The target is E2 family protein E from Pseudomonadota.

Target sequence: MLPSHDIEYLNAKAPGHQVTTEGGVICVLVPSYPLPKGFDRGASDLLIRLAPGYPDVPPDMWWFDPPVCRTDGVVIPATEAREGHLGRQWQRWSRHFTAGQWRSGIDSLQSYFALIRNELLKAAPGGS

Starting minibinder sequence: NLNFSVRLTADQVAASARELIEHEGDNGIVDYQDFYDFARFRLGLSPDDAERLARVAGIDRKSRLDERTVARAFAFLQ

Computed backbone of the complex, before any changes:
């Protein structure tokens, strides 16, 4: 299952989170995940899916339902895919770690949420 | 000589410290992991450089950091 520190982090920082299993994959659902300014909504449900080899296998995708789009209509790269998970349809965000960026035993869901937030800030209009 | 791969202007140091405290702070205080993850994923430091930044700034795993302390640490990236 999830490492104990990930469970503790989710309990402390992700209100209403749910952890389930689908097809051997651990699914972490964070309802109404708050979004920074510049998107067409203030919140969306966030899904993270963790392979059986986690944390040695890093996550490299996350999913939103409803879809998260910029207010100015510019397409956010690598978010065009839609996928079915947990009986819902999700907008997929794909980002891949470069060699050495993910360190098993150090990086965690807390780390991955920090990456997700940075990617959202970069994706927003005028984002950096 | 500290040779970090990321360089910040003085304005970016101040803005980065404020951003970290505003988003992760609890009563204006962040812990080591908040600082490390921000350095890694928001500032783009490698894992080794994020650890080294903490070390040169005198920050260890038990540290509790206010905005001023965070800014002084990020100032090593100027």
């Amino acid at each position: 299952m999830l490492p104990s520190h990930d469970i503790e982090y989710l309990n402390a920082k992700a209100p209403g989170h749910q952890v389930t299993t689908e097809g051997g994959v651990i699914c972490v659902l964070v309802p109404s995940y708050p979004l920074p300014k510049g998107f067409d909504r203030g919140a969306s449900d966030l899904l993270i899916r963790l392979a059986p080899g986690y944390p040695d296998v890093p996550p490299d995708m996350w999913w939103f339902d409803p879809p998260v789009c910029r207010t100015d209509g510019v397409v956010i790269p690598a978010t065009e895919a839609r996928e079915g998970h947990l009986g819902r349809q999700w907008q997929r965000w794909s980002r891949h770690f470069t060699a050495g960026q993910w360190r098993s035993g150090i990086d965690s869901l807390q780390s991955y949420f920090a990456l997700i937030r940075n990617e959202l800030l970069k994706a927003a209009p005028g984002g950096s | 000589n500290l040779n970090f791969s990321v360089r910040l202007t003085a304005d970016q140091v101040a803005a980065s410290a404020r951003e970290l405290i505003e988003h992760e702070g609890d009563n204006g205080i962040v812990d080591y992991q908040d600082f490390y993850d921000f350095a890694r994923f928001r500032l783009g430091l490698s894992p080794d450089d994020a650890e080294r930044l903490a070390r040169v700034a005198g920050i260890d795993r038990k540290s509790r950091l206010d905005e001023r302390t965070v800014a002084r640490a990020f100032a090593f990236l100027q």

All structures here were computed rather than measured, so every effect on binding should be read as a prediction.

The first mutant, D37L, ranked far higher than the starting design. In the binder's second helix, D37 had hydrogen-bonded to target S111, but it also held a negative charge close to target D107. Leucine gave up that bond and rested against target Q110 and S111. Relief of the charge repulsion probably outweighed the lost bond. Elsewhere, binder F41 reached target Q101, while binder Q33 and Y36 loosened their contacts. D37L became the running best.

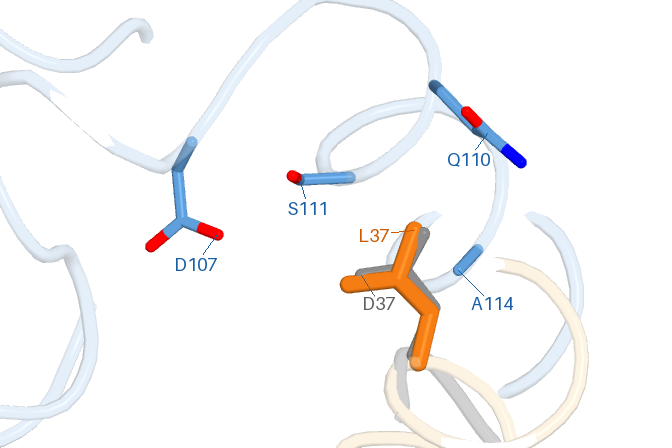
D37L beside target D107, Q110, S111 and A114, with the old side chain gray, the new one orange and target residues blue. These views use one predicted model apiece and draw its polar contacts as dashes; a bond that most other predictions lack is treated as absent in the text.

E24Y, in the first helix, made a far poorer predicted binder than the running best. The glutamate's salt bridge with target K13 gave way to a tyrosine that lay against target A114 and R117 and hydrogen-bonded to the backbone of N118. Binder E19 and H23 also met target L121. These added contacts did not explain the drop, though the ring may have been awkward to accommodate in this particular design.

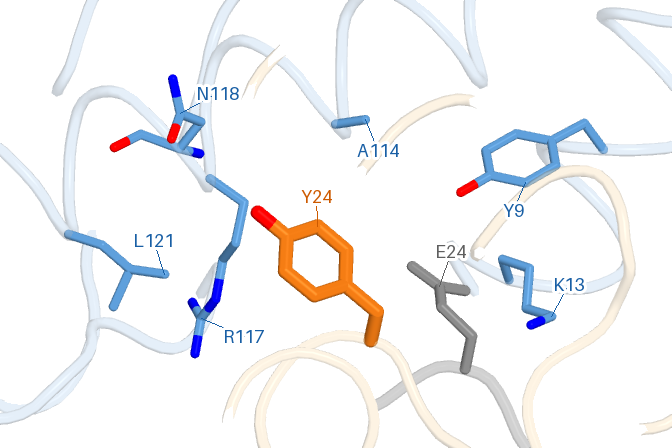
E24Y with target Y9, K13, A114, R117, N118 and L121.

With E24D, the rank stayed about level. Aspartate kept the negative charge but, being a carbon shorter, only grazed target K13. The salt bridge from this position therefore seemed to be worth little, and its loss was an unlikely explanation for the tyrosine result. The running best kept E24.

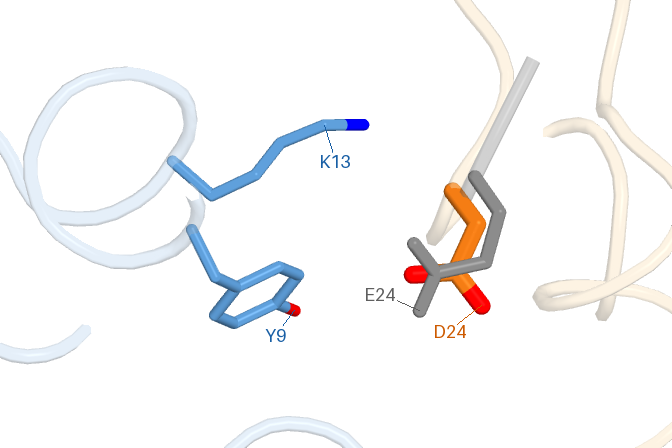
E24D near target Y9 and K13.

The triple mutant Y36L/F41W/R42I, all in the second helix, ranked far lower, and it could not be placed reliably on the target. Binder F41 had nestled among target F97, Q101, S111, A114 and L115, binder R42 had engaged target N118, L121 and S128, and binder Y36 had merely brushed target I106. Tryptophan may have been too large for the phenylalanine's site, and isoleucine could not supply arginine's side-chain hydrogen bonds, but the effects could not be separated.

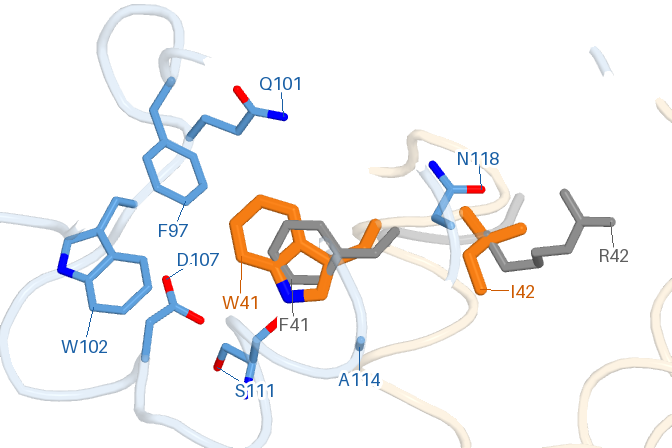
F41W and R42I with target residues including F97, Q101, S111, A114 and N118.

L2D left the ranking essentially unchanged. Neither leucine nor aspartate made a lasting contact with the target from this loop at the binder's N terminus, which probably explained why a new charge was tolerated. Binder Q33 regained its contact with target Q110 to no evident benefit, and the change was not kept.

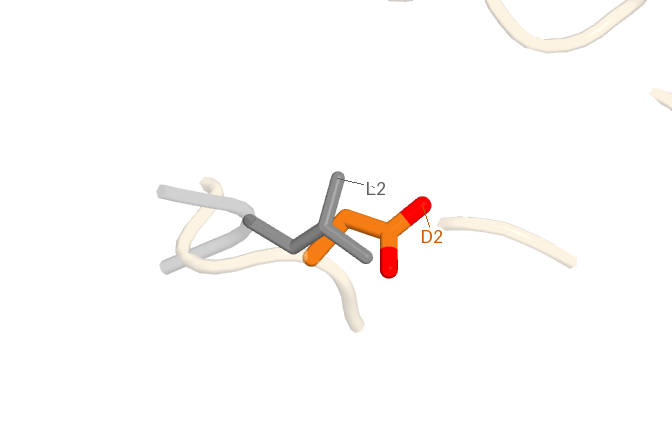
L2D, with no target residue close enough to be drawn.

Reversing a charge in the first helix with E24K gave a poorer predicted binder. Lysine lost the salt bridge to target K13 and only skimmed target Y9, and the hydrogen bond from binder D34 to target Q110 also disappeared. Since aspartate had lost the same bridge harmlessly, the cost may have come from placing a positive charge near target K13, or from the missing bond to Q110.

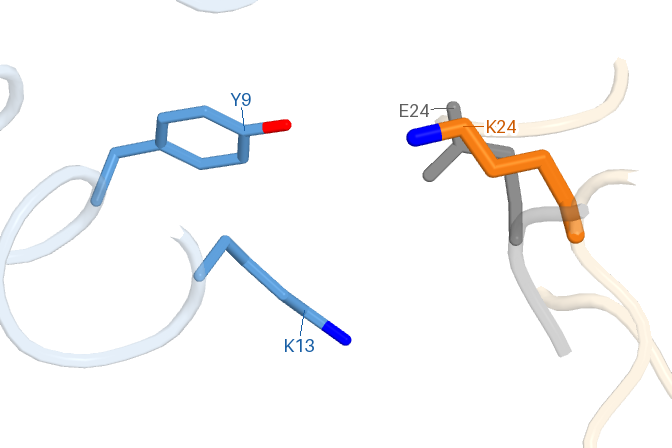
E24K near target Y9 and K13.

R40E ranked far below the running best. From the second helix, the arginine had formed a salt bridge with target D107 and a hydrogen bond to the backbone of target Q101. With glutamate there, no dependable bound arrangement emerged. The likely reason was that an attraction to D107 had turned into a repulsion, echoing the first mutant's hint that acidic side chains suited this patch badly.

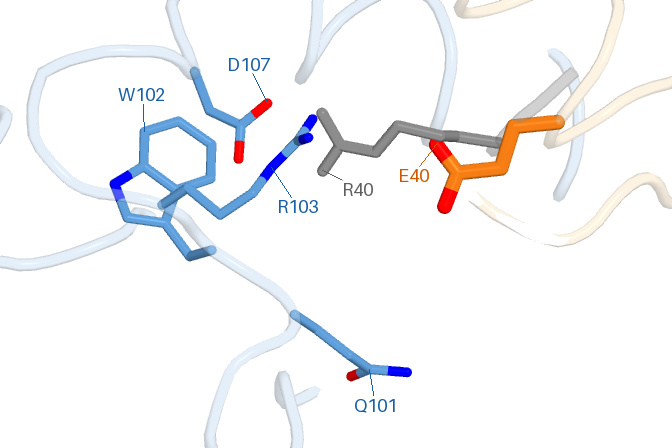
R40E with target Q101, W102, R103 and D107.

D34Y/R40N/F41M was a far poorer predicted binder. The original second-helix residues had provided a hydrogen bond to target Q110, the salt bridge to target D107 and an aromatic ring against target F97 and L115. Asparagine lacked arginine's charge and reach, and methionine lacked phenylalanine's flat, rigid surface. Any of the changes could have mattered, and the mutant's placement was too uncertain for new contacts to be read.

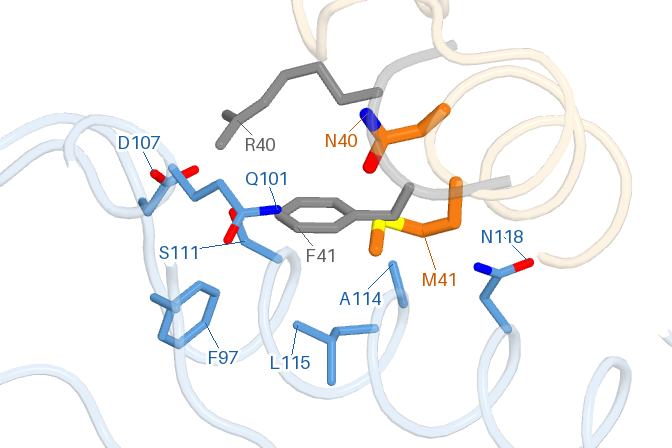
F41M and R40N with target residues including F97, Q101, D107 and L115.

Next came R7S/E24Y/L37N, which ranked higher and became the running best. Binder N37 hydrogen-bonded to target S111 and sat against S111 and A114, recovering the starting aspartate's bond without its charge. Binder Y24 lay against target A114 and R117, with a backbone hydrogen bond to K13. Loop position 7 had no persistent contact before or after. Binder D31 and Q33 gained hydrogen bonds to target Q110 and S111, respectively, while binder R42 let go of target N118 and binder F41 of target Q101.

The same tyrosine that had been so costly alongside L37 was thus carried forward. Perhaps N37 let the helices settle in a way that suited the ring, although no single change could be given the credit.

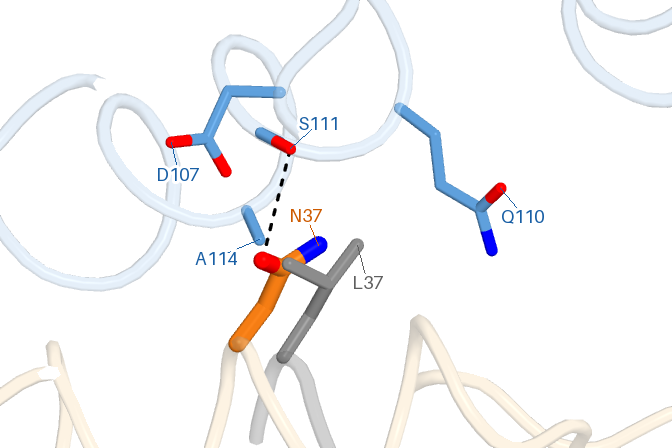
L37N with target D107, Q110, S111 and A114.

On this new background, F41Q ranked far lower. The phenylalanine had filled a largely nonpolar site lined by target F97, S111, A114, L115 and N118, whereas the glutamine mutant found no well-defined position on the target. As a lone change, it gave direct evidence that F41 mattered, presumably because a polar amide could not replace a buried hydrophobic ring.

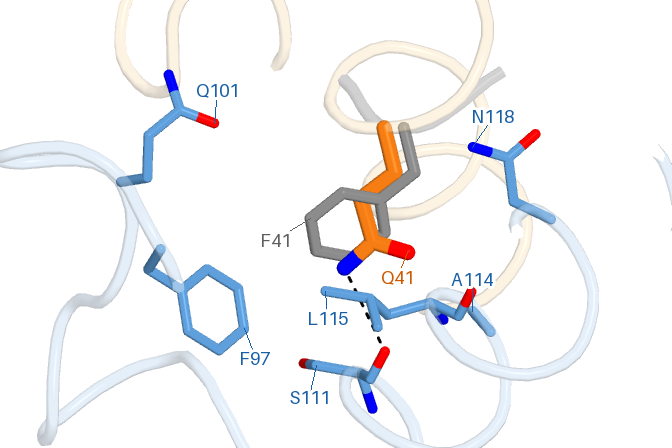
F41Q among target F97, Q101, S111, A114, L115 and N118.

Combining H23G/Q33E/L65F produced a much poorer predicted binder. In the first helix, glycine lost most of the histidine's contact with target R117. In the second, E33 still touched target Q110 but no longer hydrogen-bonded to S111, and binder N37 lost its bond to S111 too. Loop position 65 stayed off the interface. A helix made floppier by glycine and an added acid near target D107 were both plausible causes.

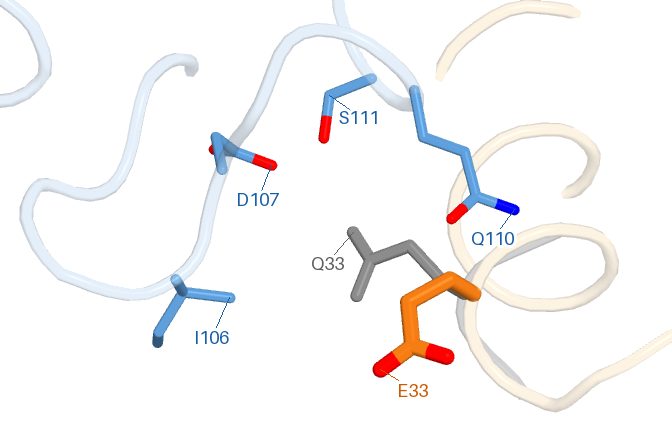
Q33E with target I106, D107, Q110 and S111.

D48S, in the third helix, ranked about the same as the running best and was not carried forward. The aspartate had formed a salt bridge with target R103, and serine put no stable contact in its place. That pairing apparently added little, as often happens when water competes for charged groups at the edge of an interface.

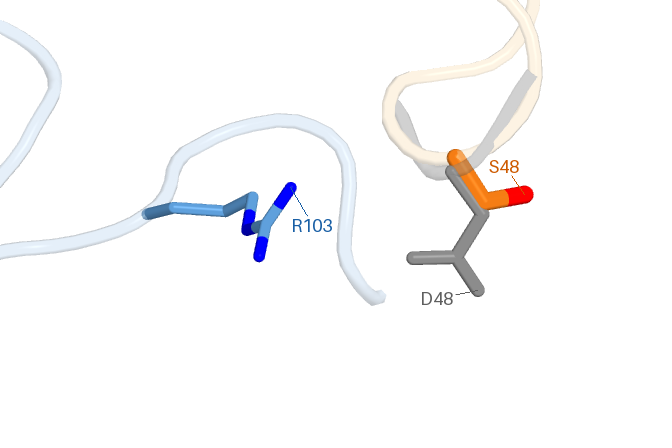
D48S beside target R103.

Enlarging a first-helix ring with Y24W sent the design far lower in rank. Tryptophan still leaned on target A114 and R117, but the backbone hydrogen bond to K13 was gone. Binder H23 also came away from target R117, and binder F41 from target S111, although binder D26 drew closer to target K13. The bulkier ring may have nudged other interface residues out of place.

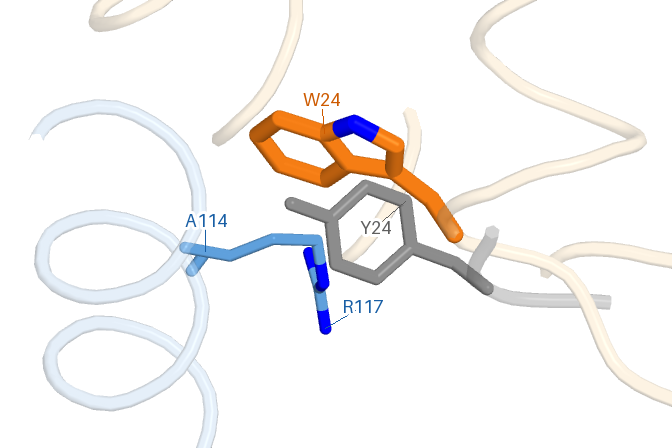
Y24W beside target A114 and R117.

S16A was neither a better nor a poorer predicted binder. This first-helix position made no sustained contact with the target as either serine or alanine. Alanine generally favors helices, but no such advantage showed here, and S16 was retained.

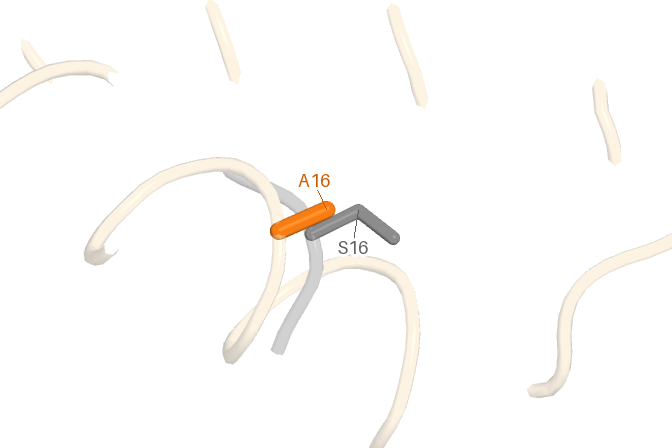
S16A, with no target residue near enough to appear.

The loop change D26S also made little difference to the rank. The aspartate's salt bridge with target K13 dwindled to a glancing touch from serine, while binder F41 picked up contact with target Q101. As with E24D, charge pairing with K13 appeared dispensable. The running best stayed as it was.

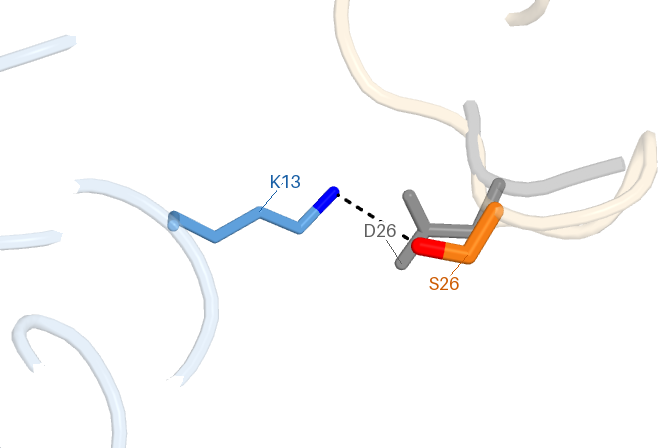
D26S beside target K13.

Y24N/D26E/D31P ranked far lower. Binder N24 lost the tyrosine's contacts with target A114 and R117 and scarcely reached K13, although E26 preserved the salt bridge to that lysine. Proline at loop position 31 removed a hydrogen bond to target Q110. Binder Q33 also lost its bond to target S111, and binder N37 its contact with target A114, while binder R42 returned to target N118. The missing ring, a stiffened loop or both may have been responsible.

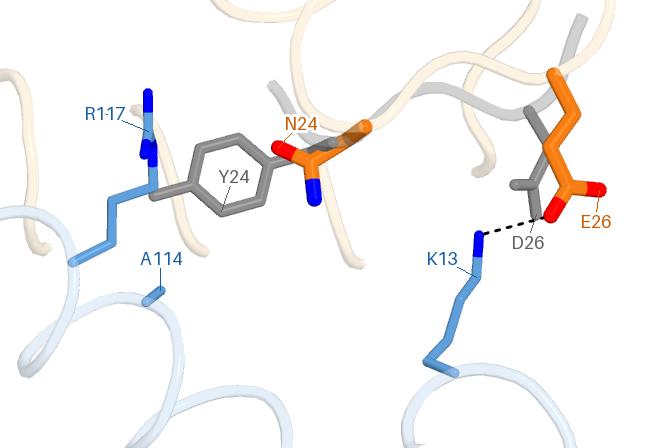
Y24N and D26E with target K13, A114 and R117.

H23E/D26E/R40N proved a far poorer predicted binder. Binder E23 gained a salt bridge to target R117 and a contact with L121, and binder E26 stayed paired with target K13. Binder N40, however, lost the arginine's links to target D107 and the Q101 backbone, and binder Y24 lost its backbone bond to target K13. Removal of R40 was a reasonable suspect given R40E, though it was not isolated here. A new salt bridge elsewhere was evidently not enough to compensate.

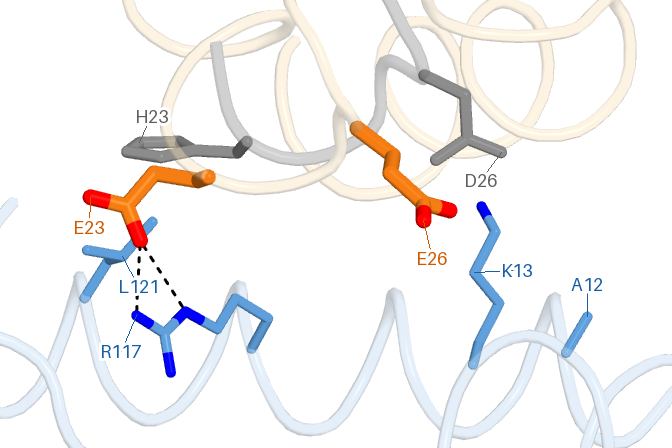
H23E and D26E with target A12, K13, R117 and L121.

With D31T/R42L/D48K, the design ranked much lower and had no trustworthy placement on the target. Binder D31 had hydrogen-bonded to target Q110, binder R42 to the backbone of target S128, and binder D48 had paired with target R103. Serine had shown that last pairing to be expendable, but lysine could actively repel R103. That repulsion or either lost hydrogen bond might have contributed.

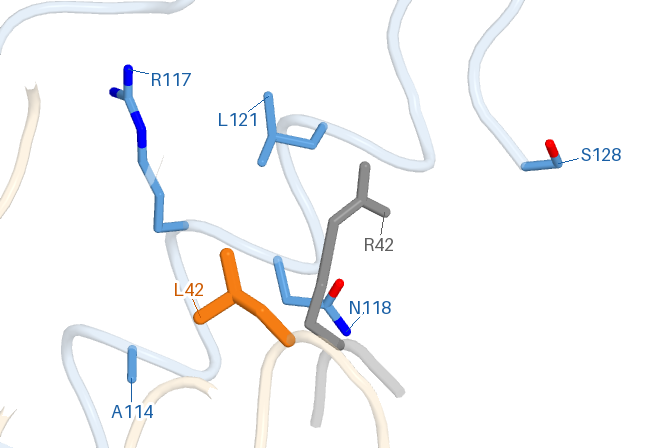
R42L with target A114, R117, N118, L121 and S128.

H23S/Y36N/F41D was a far poorer predicted binder than the running best. The original rings had rested on target R117, on I106 and in the site around F97 and L115, respectively. With small polar side chains in their place, no convincing complex was predicted. Burying a charge at position 41 was probably especially costly, in keeping with F41Q, but the other changes may have shared the blame.

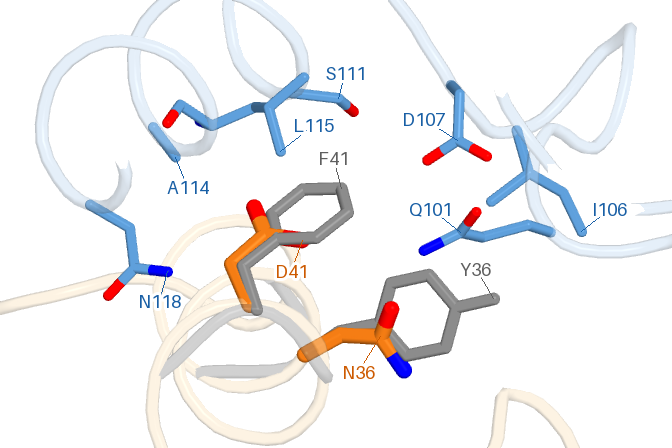
F41D and Y36N laid onto the earlier design's pose, with target residues including I106, D107, S111, A114 and L115.

The best design overall came from the R7S/E24Y/L37N mutant. It differed from the start by R7S/E24Y/D37N, ranked far higher than the start and had a confidently predicted interface.

Final sequence: NLNFSVSLTADQVAASARELIEHYGDNGIVDYQDFYNFARFRLGLSPDDAERLARVAGIDRKSRLDERTVARAFAFLQ

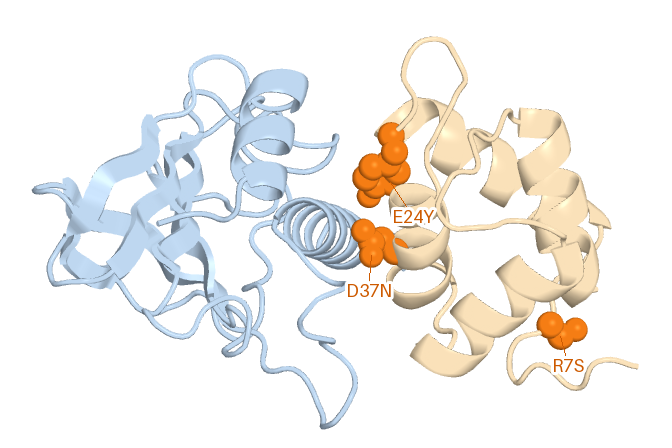
The whole final complex, with the target pale blue, the binder pale orange and side chains that differ from the start as orange spheres.

Taken together, the predictions favored a binder anchored by its second helix, with phenylalanine at 41 in the site formed by target F97, A114 and L115, and arginine at 40 reaching target D107 and the Q101 backbone. Every mutant that altered either ranked far lower. At binder position 37 they favored an uncharged side chain against target S111: leucine, or asparagine in the best combination. Tyrosine at 24, against target A114 and R117, was favored only in the company of N37 and S7. Binder H23 against target R117, the hydrogen bonds from binder D31, Q33 and D34 to target Q110 and S111, and binder Y36 and R42 all seemed worth keeping, though they were changed only in groups.

The predictions were largely indifferent to the changes tried at binder positions 2 and 16, and to the loss of an individual salt bridge with target K13 or R103. They argued against acidic side chains facing target D107, polar replacements for binder F41, and lysine or tryptophan at binder position 24.